The target is a bacterial alpha-ribazole phosphatase.

Target sequence: MMTRVILIRHGQTSWNVKKRYCGLTDLGLNAEGRRQAAKLSQRLREELIHKIYSSDRKRALQSAEIIFKGARIEKEGDLREMSFGIFEGQSFEEILRKHPLLYKKWLKRPFKVTIPGGESPMDFKKRIMRVFKKITLHNKGKTVAMVCHGGTISVILNHILKSEDFWKQIPASASLNIIEYKDSKVKIKLFNDTSHLPR

Starting minibinder sequence: MREEKVEEAEEFLNNLYPAAKFFQDMPPEEFLEFLRKVLKSAGVDKGVKIEIDEDDRLRVRFSSDKDVLTADDFLELMVKYLEEEEQ

Here is the predicted structure of the unmutated complex.
């Protein structure tokens, strides 16, 4: 019995282009993000997917709606990206200028530093793992898709890899990532695949 | 000590580079150009070479021991550069 989990990072938004942290701010896809989602739809045409979940953020829902046109999409707020507090809407340049020591500290140890006004890293990890385990248990022996965010996917993959390399496991916008559970063993079948995108 | 300082500088830059990609799909050349501007603004660009290797990781080489920049040195230079850009 095999359980297959397809993790999708939402398509591009305007704040991705503008190099701005986007957590709770509820931006939708830009035109490129919509094209990326359409490419994912084509890439996944031959996949039999039994259940579709999405973060409740607009950018994730819009991606899911384009990728899985006509299918029922179940919203899961616990799949949201990290709340970035005072970094919200800021570029890395603005954060370097305004909060250089905090940013350096957070970059080195992202699960040891709570960004002021943001979500604690432990609460972030806890809610993601809770929703991920819930979904995978309810869908044993099935293929499920989860449309979510870069930080969300990194937490899931680091859990599976038993690693703490948050930055290394952040996949690109509109990337495809696949996990398979077979005989109580887990395997990352695909990571950060963008072969469906041009270039 | 020199090797340790280089490793810490590389670690900082290799944390910053993918964190920048986390917000956007920043081309490697755009990030390298930012770093080149920072180094040039500080007058230290001739003693420091930064490249992206085959594994998409930043490598930093210093021409001599006098040219070595720590992670804190890079941070300070970046802040100074960005404050001047704000004007």
């Amino acid at each position: 019995m095999m359980t297959r989990v397809i993790l999708i990072r939402h398509g591009q938004t305007s704040w991705n282009v503008k190099k701005r942290y986007c957590g709770l701010t509820d931006l939708g896809l830009n035109a490129e993000g919509r094209r990326q989602a359409a490419k994912l739809s084509q890439r996944l045409r031959e996949e039999l997917i039994h259940k579709i979940y999405s973060s409740d953020r607009k950018r994730a829902l819009q991606s899911a709606e384009i990728i899985f046109k006509g299918a029922r999409i179940e919203k899961e707020g616990d799949l949201r990206e990290m709340s970035f507090g005072i970094f919200e809407g800021q570029s890395f340049e603005e954060i370097l200028r305004k909060h250089p020591l905090l940013y350096k500290k957070w970059l080195k140890r992202p699960f040891k530093v709570t960004i002021p006004g943001g979500e604690s890293p432990m609460d972030f990890k806890k809610r993601i793992m809770r929703v991920f385990k819930k979904i995978t248990l309810h869908n044993k022996g099935k293929t499920v898709a989860m449309v979510c965010h870069g930080g969300t996917i990194s937490v899931i993959l680091n859990h599976i890899l038993k690693s703490e390399d948050f930055w290394k496991q952040i996949p690109a916008s509109a990337s495809l990532n696949i996990i398979e559970y077979k005989d109580s063993k887990v395997k990352i079948k695909l990571f950060n695949d963008t072969s469906h995108l041009p270039r | 000590m020199r090797e340790e300082k280089v490793e810490e500088a590389e670690e900082f830059l290799n944390n910053l580079y993918p964190a920048a990609k986390f917000f956007q799909d920043m081309p490697p050349e755009e990030f390298l150009e930012f770093l080149r501007k920072v180094l040039k603004s500080a007058g230290v660009d001739k003693g420091v070479k930064i490249e992206i290797d085959e594994d998409d990781r930043l490598r930093v080489r210093f021409s001599s021991d006098k040219d070595v920049l720590t992670a804190d040195d890079f941070l300070e230079l970046m802040v100074k550069y960005l404050e001047e850009e704000e004007q």

Every structure and every effect on binding described here comes from computation, not experiment.

The first variant changes binder Glu11 to Ile, in helix 1, where the glutamate only grazes target Lys108. Predicted binding remains comparable to that of the starting design, which stays the reference. Ile11 makes no lasting contact with the target, and giving up such a marginal interaction apparently costs little.

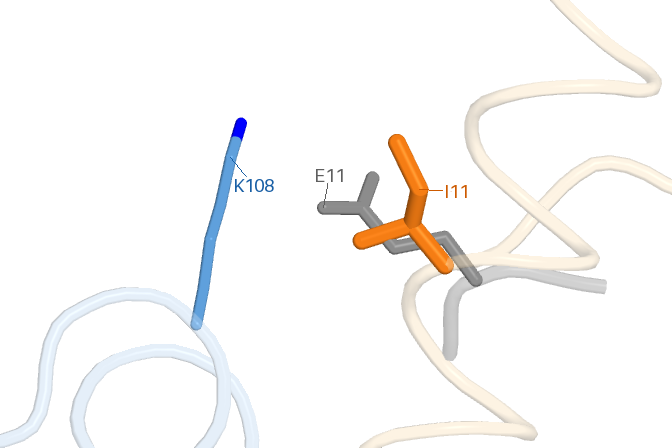
Glu11 to Ile near target Lys108, with the old side chain in gray, the new one in orange and target residues in blue. Throughout, dashed lines are the polar contacts of just the one model drawn; the description keeps to bonds found in a majority of the models.

Binder Gln24, at the end of helix 1, rests against target Lys19. Mutating it to Leu renders the binder more potent in the prediction, and this variant becomes the reference. Leu24 keeps the Lys19 contact and also reaches target Arg20, Tyr21 and Phe92. A nonpolar side chain probably suits these aromatic rings and long aliphatic stems better than an amide does. Elsewhere, the backbone of binder Phe23 gains a hydrogen bond to target Arg9 and binder Met78 meets target Leu96, while binder Ala20 leaves target Phe92.

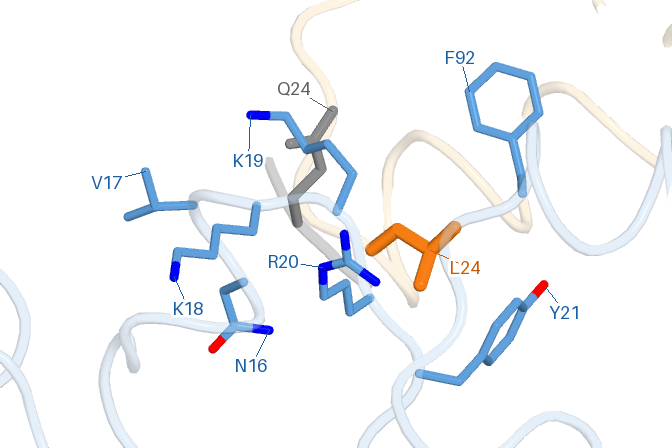
Gln24 to Leu, with target Lys19, Arg20, Tyr21 and Phe92.

Two mutations come together in binder helix 3, Met78 to Pro and Glu86 to Asn. The methionine lies against target Leu96, and the glutamate forms a salt bridge with target Arg97. For this variant, the predicted strength of binding shrinks sharply, and both mutations are dropped. Each new residue only brushes its former partner, and binder Leu82 also loses Leu96. Proline lacks the backbone NH that a helix relies on, so distortion is a plausible cause, though this variant cannot separate that from the lost salt bridge.

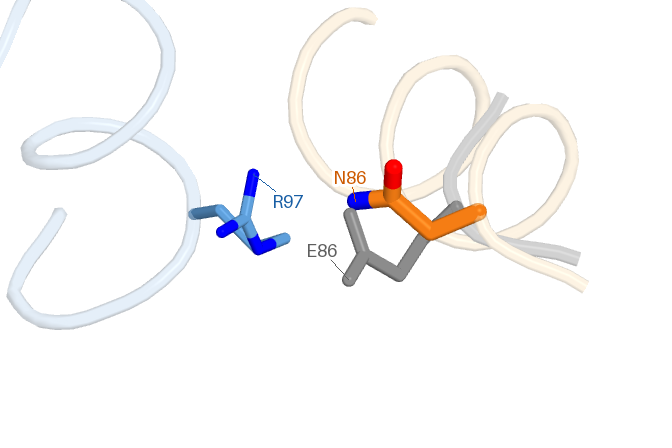
Glu86 to Asn beside target Arg97.

Next, binder Phe31 goes to Lys, in helix 2, where the ring leans on target Phe92. With this mutation, the binder is expected to fall far short of the reference, so Phe31 stays. The complex cannot be modelled reliably, leaving the lysine's contacts unknown. A charge in place of an aromatic ring may disturb the hydrophobic surface facing Phe92, or the binder's own core.

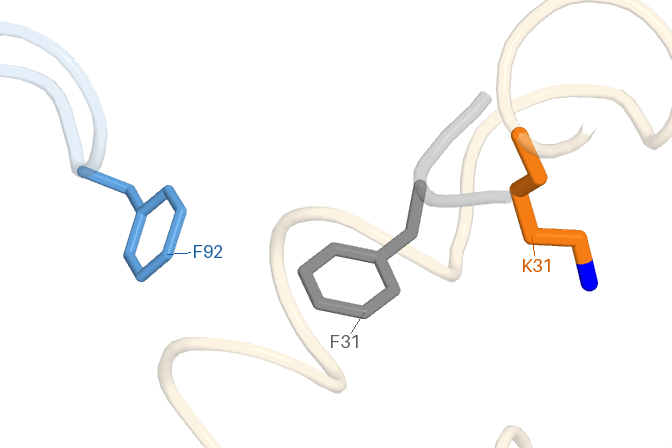
Phe31 to Lys beside target Phe92.

The following variant pairs binder Leu24 to His with Val79 to Leu. Leu24 touches target Lys19, Arg20, Tyr21 and Phe92, while Val79, in helix 3, sits against target Pro100. Modelled binding deteriorates greatly, and the reference is unchanged. His24 hydrogen-bonds to the backbone of Lys19 but gives up Phe92, and Leu79 still meets Pro100. The contacts of binder Phe23 with target Arg9 and Glu81 disappear, as does that of binder Met78 with target Leu96. A more polar residue at 24 or extra bulk at 79 could have shifted the fit; neither is tested alone.

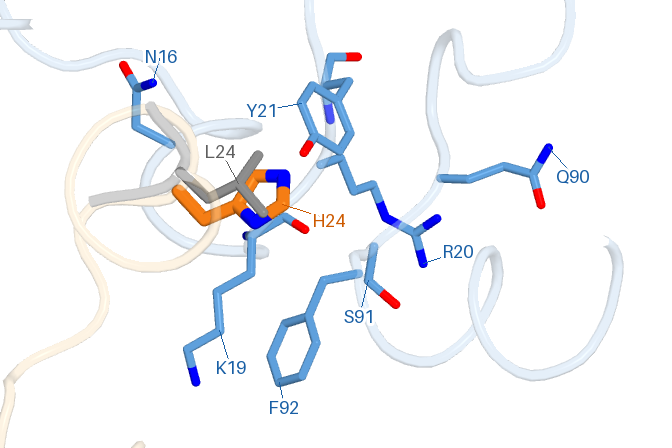
Leu24 to His, with target Lys19, Arg20, Tyr21 and Phe92.

Binder Phe23, in helix 1, occupies a pocket lined by target Tyr21, Glu81, Phe84, Gly150, Gly151, Phe166, Trp167 and Ile170. Phe23 to Ile leaves the binder neither more nor less potent in the prediction and is not kept. The smaller side chain retains only Tyr21, Trp167 and Ile170, and the backbone still bonds to target Arg9. Filling the whole pocket therefore seems unnecessary, although a new salt bridge from binder Glu11 to target Lys108 may offset some loss.

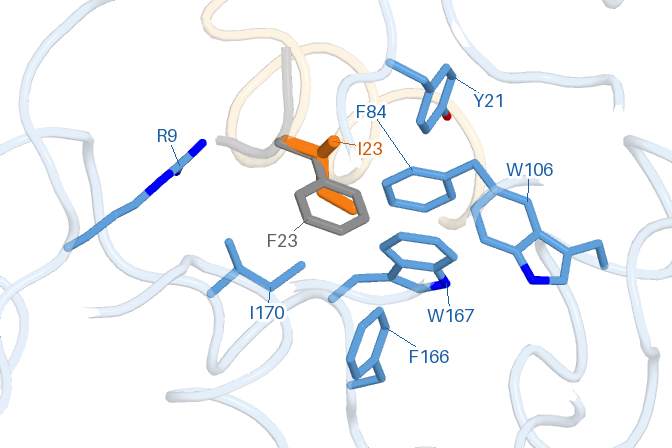
Phe23 to Ile, with target Arg9, Tyr21, Phe84, Trp167 and Ile170.

Binder Ala20 to Thr is now combined with Phe23 to Gln, both in helix 1. The alanine has no stable target contact, and the phenylalanine sits in the pocket just described. The computed strength of binding grows, and the reference takes on both mutations. Thr20 reaches target Phe92. Gln23 keeps the same contacts as the isoleucine did and adds a hydrogen bond to target Glu81, and the salt bridge from binder Glu11 to target Lys108 appears again. An amide may suit a pocket that holds a carboxylate, and threonine may close a small gap, but the credit cannot be divided.

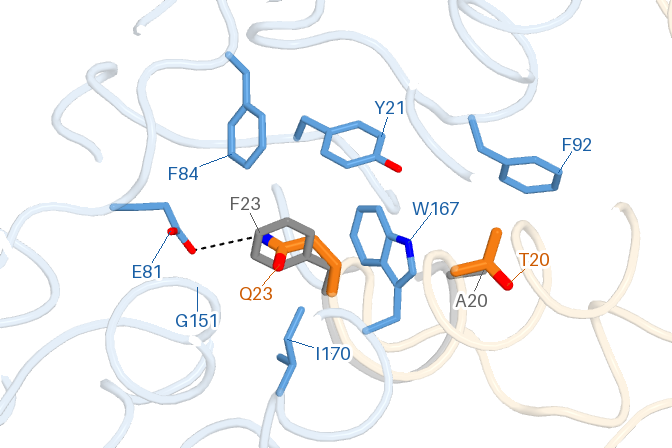
Phe23 to Gln and Ala20 to Thr, with target Tyr21, Glu81, Phe92, Trp167 and Ile170.

The next mutations are binder Phe12 to Tyr and Pro27 to Arg. Phe12, in helix 1, lies along target Lys104, and Pro27, in the loop after that helix, skims target Lys19. With both included, the binder is predicted to track the reference closely, and neither is adopted. Tyr12 preserves the Lys104 contact, presumably because either ring can cover the lysine's stem. Arg27 finds no consistent partner, and binder Leu24 slips off target Arg20.

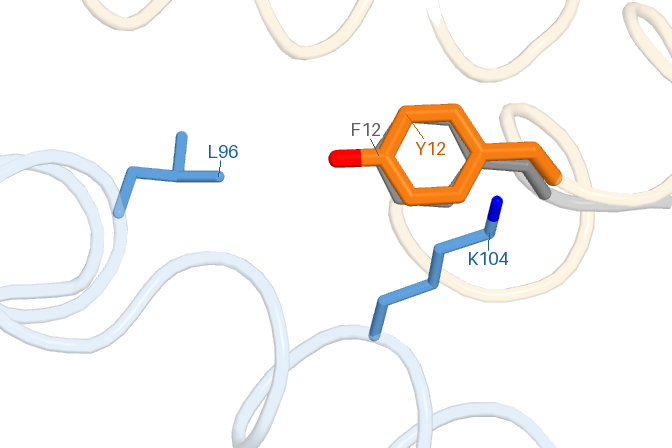
Phe12 to Tyr, with target Leu96 and Lys104.

Binder Pro27 to Arg is then tried alone, again replacing the faint contact with target Lys19. Predicted binding remains comparable, and the proline stays. The arginine still does not settle against the target, suggesting that this position is peripheral and that the tyrosine in the previous variant is also roughly neutral.

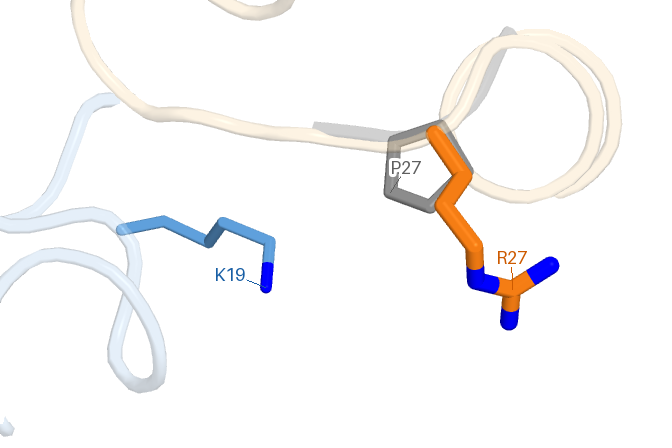
Pro27 to Arg near target Lys19.

Binder Phe22, in helix 1, contacts target Lys168 and Ile170, with its backbone hydrogen-bonded to target Arg9. Phe22 to Asn makes the binder more potent in the model and is carried into the reference. Asn22 gives up Lys168, keeps Ile170 and Arg9, and adds a hydrogen bond to the backbone of target Trp167. The short amide probably satisfies a main-chain polar group that a phenyl ring cannot.

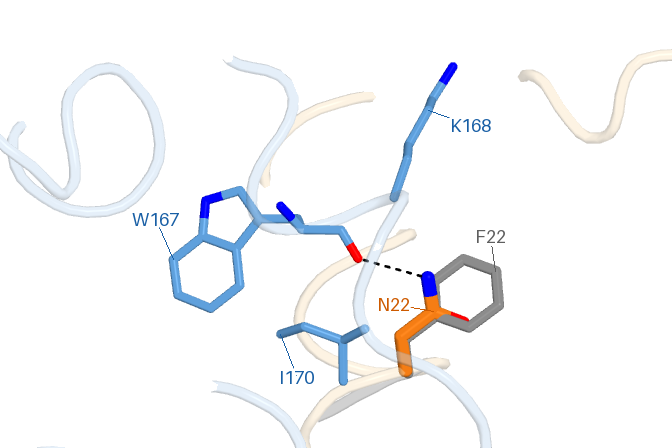
Phe22 to Asn, with target Trp167, Lys168 and Ile170.

In the loop after helix 1, binder Asp25 forms a salt bridge with target Arg9 and hydrogen bonds with target Asn16 and Ser173. For the Asp25 to Val variant, the predicted strength of binding persists, and the reference stands. Val25 merely rests on Asn16. The contacts do not explain why so little is lost, though the cost of stripping water from a carboxylate may cancel much of its benefit.

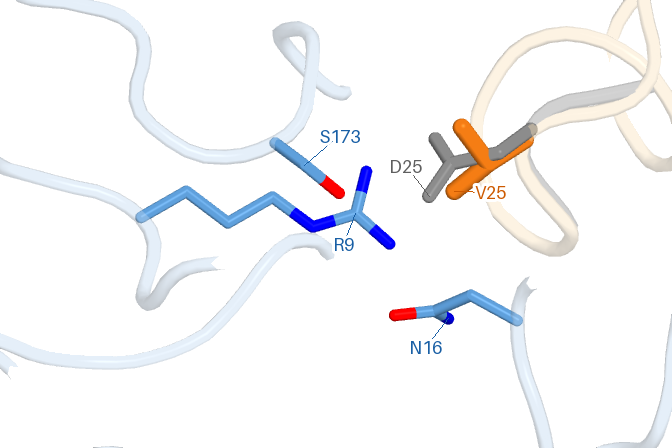
Asp25 to Val, with target Arg9, Asn16 and Ser173.

Binder Asp25, with the same polar partners, next goes to His. This binder is expected to stay level with the reference, so the aspartate remains. His25 touches target Asn16 and hydrogen-bonds to target Ser173, without the salt bridge. Binder Leu24 picks up target Phe92, while binder Phe34 loses target Leu96. As with valine, a negative charge here appears dispensable.

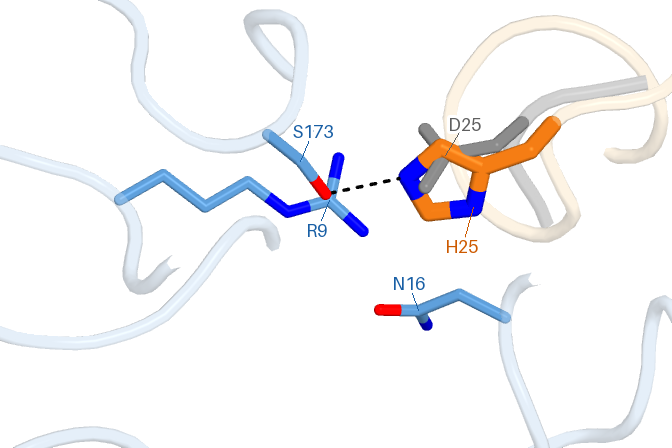
Asp25 to His, with target Arg9, Asn16 and Ser173.

Binder Leu75, in helix 3, nestles against target Pro100 and Lys104. After Leu75 to Trp, computed binding deteriorates, and the leucine is retained. The indole adds target Leu96 and Tyr103, but binder Phe12 loses target Lys104, binder Phe34 loses Leu96, and the salt bridge from binder Glu11 to target Lys108 breaks. The large ring seems to make its contacts by crowding out its neighbours.

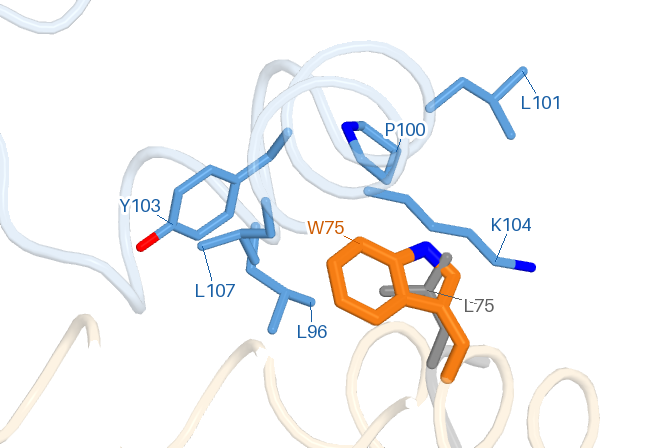
Leu75 to Trp, with target Leu96, Pro100, Tyr103 and Lys104.

Binder Glu86, at the end of helix 3, lies alongside target Arg97 and forms a salt bridge with it. Glu86 to Tyr has no appreciable effect on predicted potency and is not kept. Tyr86 still rests against the arginine, so the ring may compensate for the missing charge. Alternatively, the salt bridge matters little, which would point to Pro78 as the main problem in the earlier helix 3 pair.

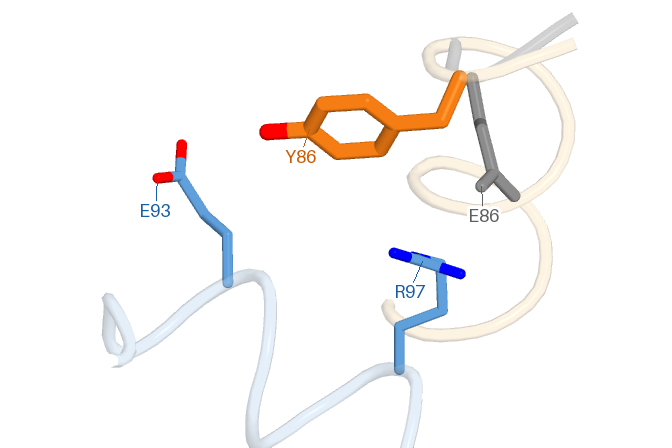
Glu86 to Tyr, with target Glu93 and Arg97.

Binder Phe12 to His is paired with Leu75 to Tyr. Both original residues touch target Lys104, and Leu75 also meets target Pro100. The modelled strength of binding shrinks, and both mutations are discarded. His12 holds on to Lys104, as does Tyr75, which trades Pro100 for target Leu96. Binder Phe34 loses Leu96, just as it does with Trp75. Crowding by an aromatic ring at 75 fits both results, although the histidine may contribute.

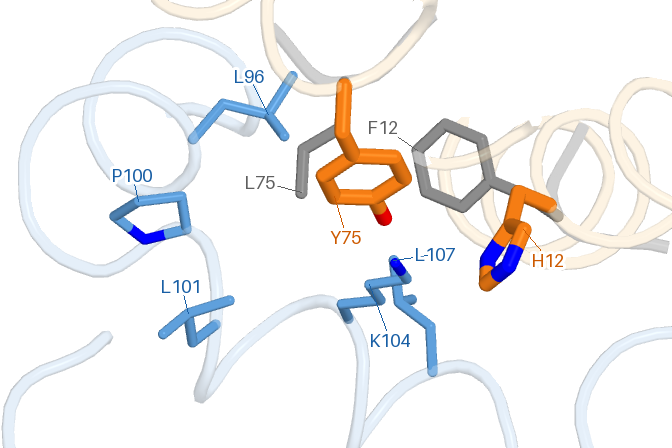
Leu75 to Tyr and Phe12 to His, with target Leu96, Pro100 and Lys104.

The best design overall carries Ala20 to Thr, Phe22 to Asn, Phe23 to Gln and Gln24 to Leu. It is predicted to bind far better than the starting design, with a confidently modelled interface.

Final sequence: MREEKVEEAEEFLNNLYPATKNQLDMPPEEFLEFLRKVLKSAGVDKGVKIEIDEDDRLRVRFSSDKDVLTADDFLELMVKYLEEEEQ

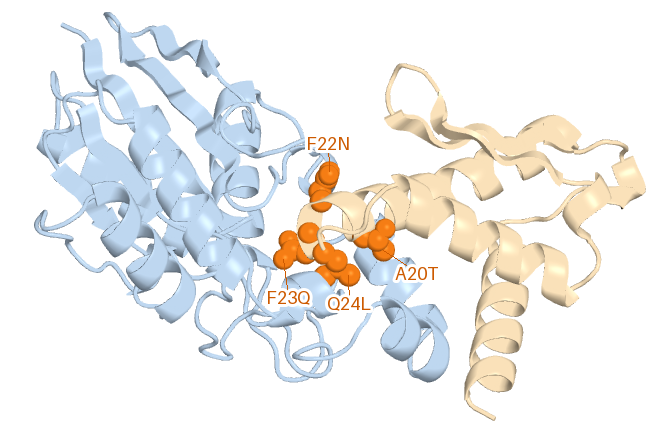
The final complex, with the target in pale blue, the binder in pale orange and the side chains that differ from the start as orange spheres.

For this target, the predictions favor a mix of polar and nonpolar side chains at the end of binder helix 1. Asn22 bonds to the backbone of target Trp167, Gln23 bonds to target Glu81, and the backbones of both engage target Arg9. Beside them, a nonpolar Leu24 covers target Lys19 and Tyr21, and Thr20, supported only jointly with Gln23, meets target Phe92.

The rest of the modelled interface is largely hydrophobic. Binder Leu16, Pro18 and Ala19 lie against target Tyr103, Leu107 and Trp167, while binder Phe34, Leu75, Met78, Val79 and Leu82 cover the target helices around Phe92, Leu96 and Pro100. The predictions favor leucine at binder position 75, Phe or Tyr at 12, and keeping Phe31, although it makes no direct contact in the final model. Binder positions 11, 25, 27 and 86 tolerate changes in charge when altered singly. They argue against lysine at 31 and large aromatics at 75 and, less certainly because each came in a pair, against proline at 78 and histidine at 24.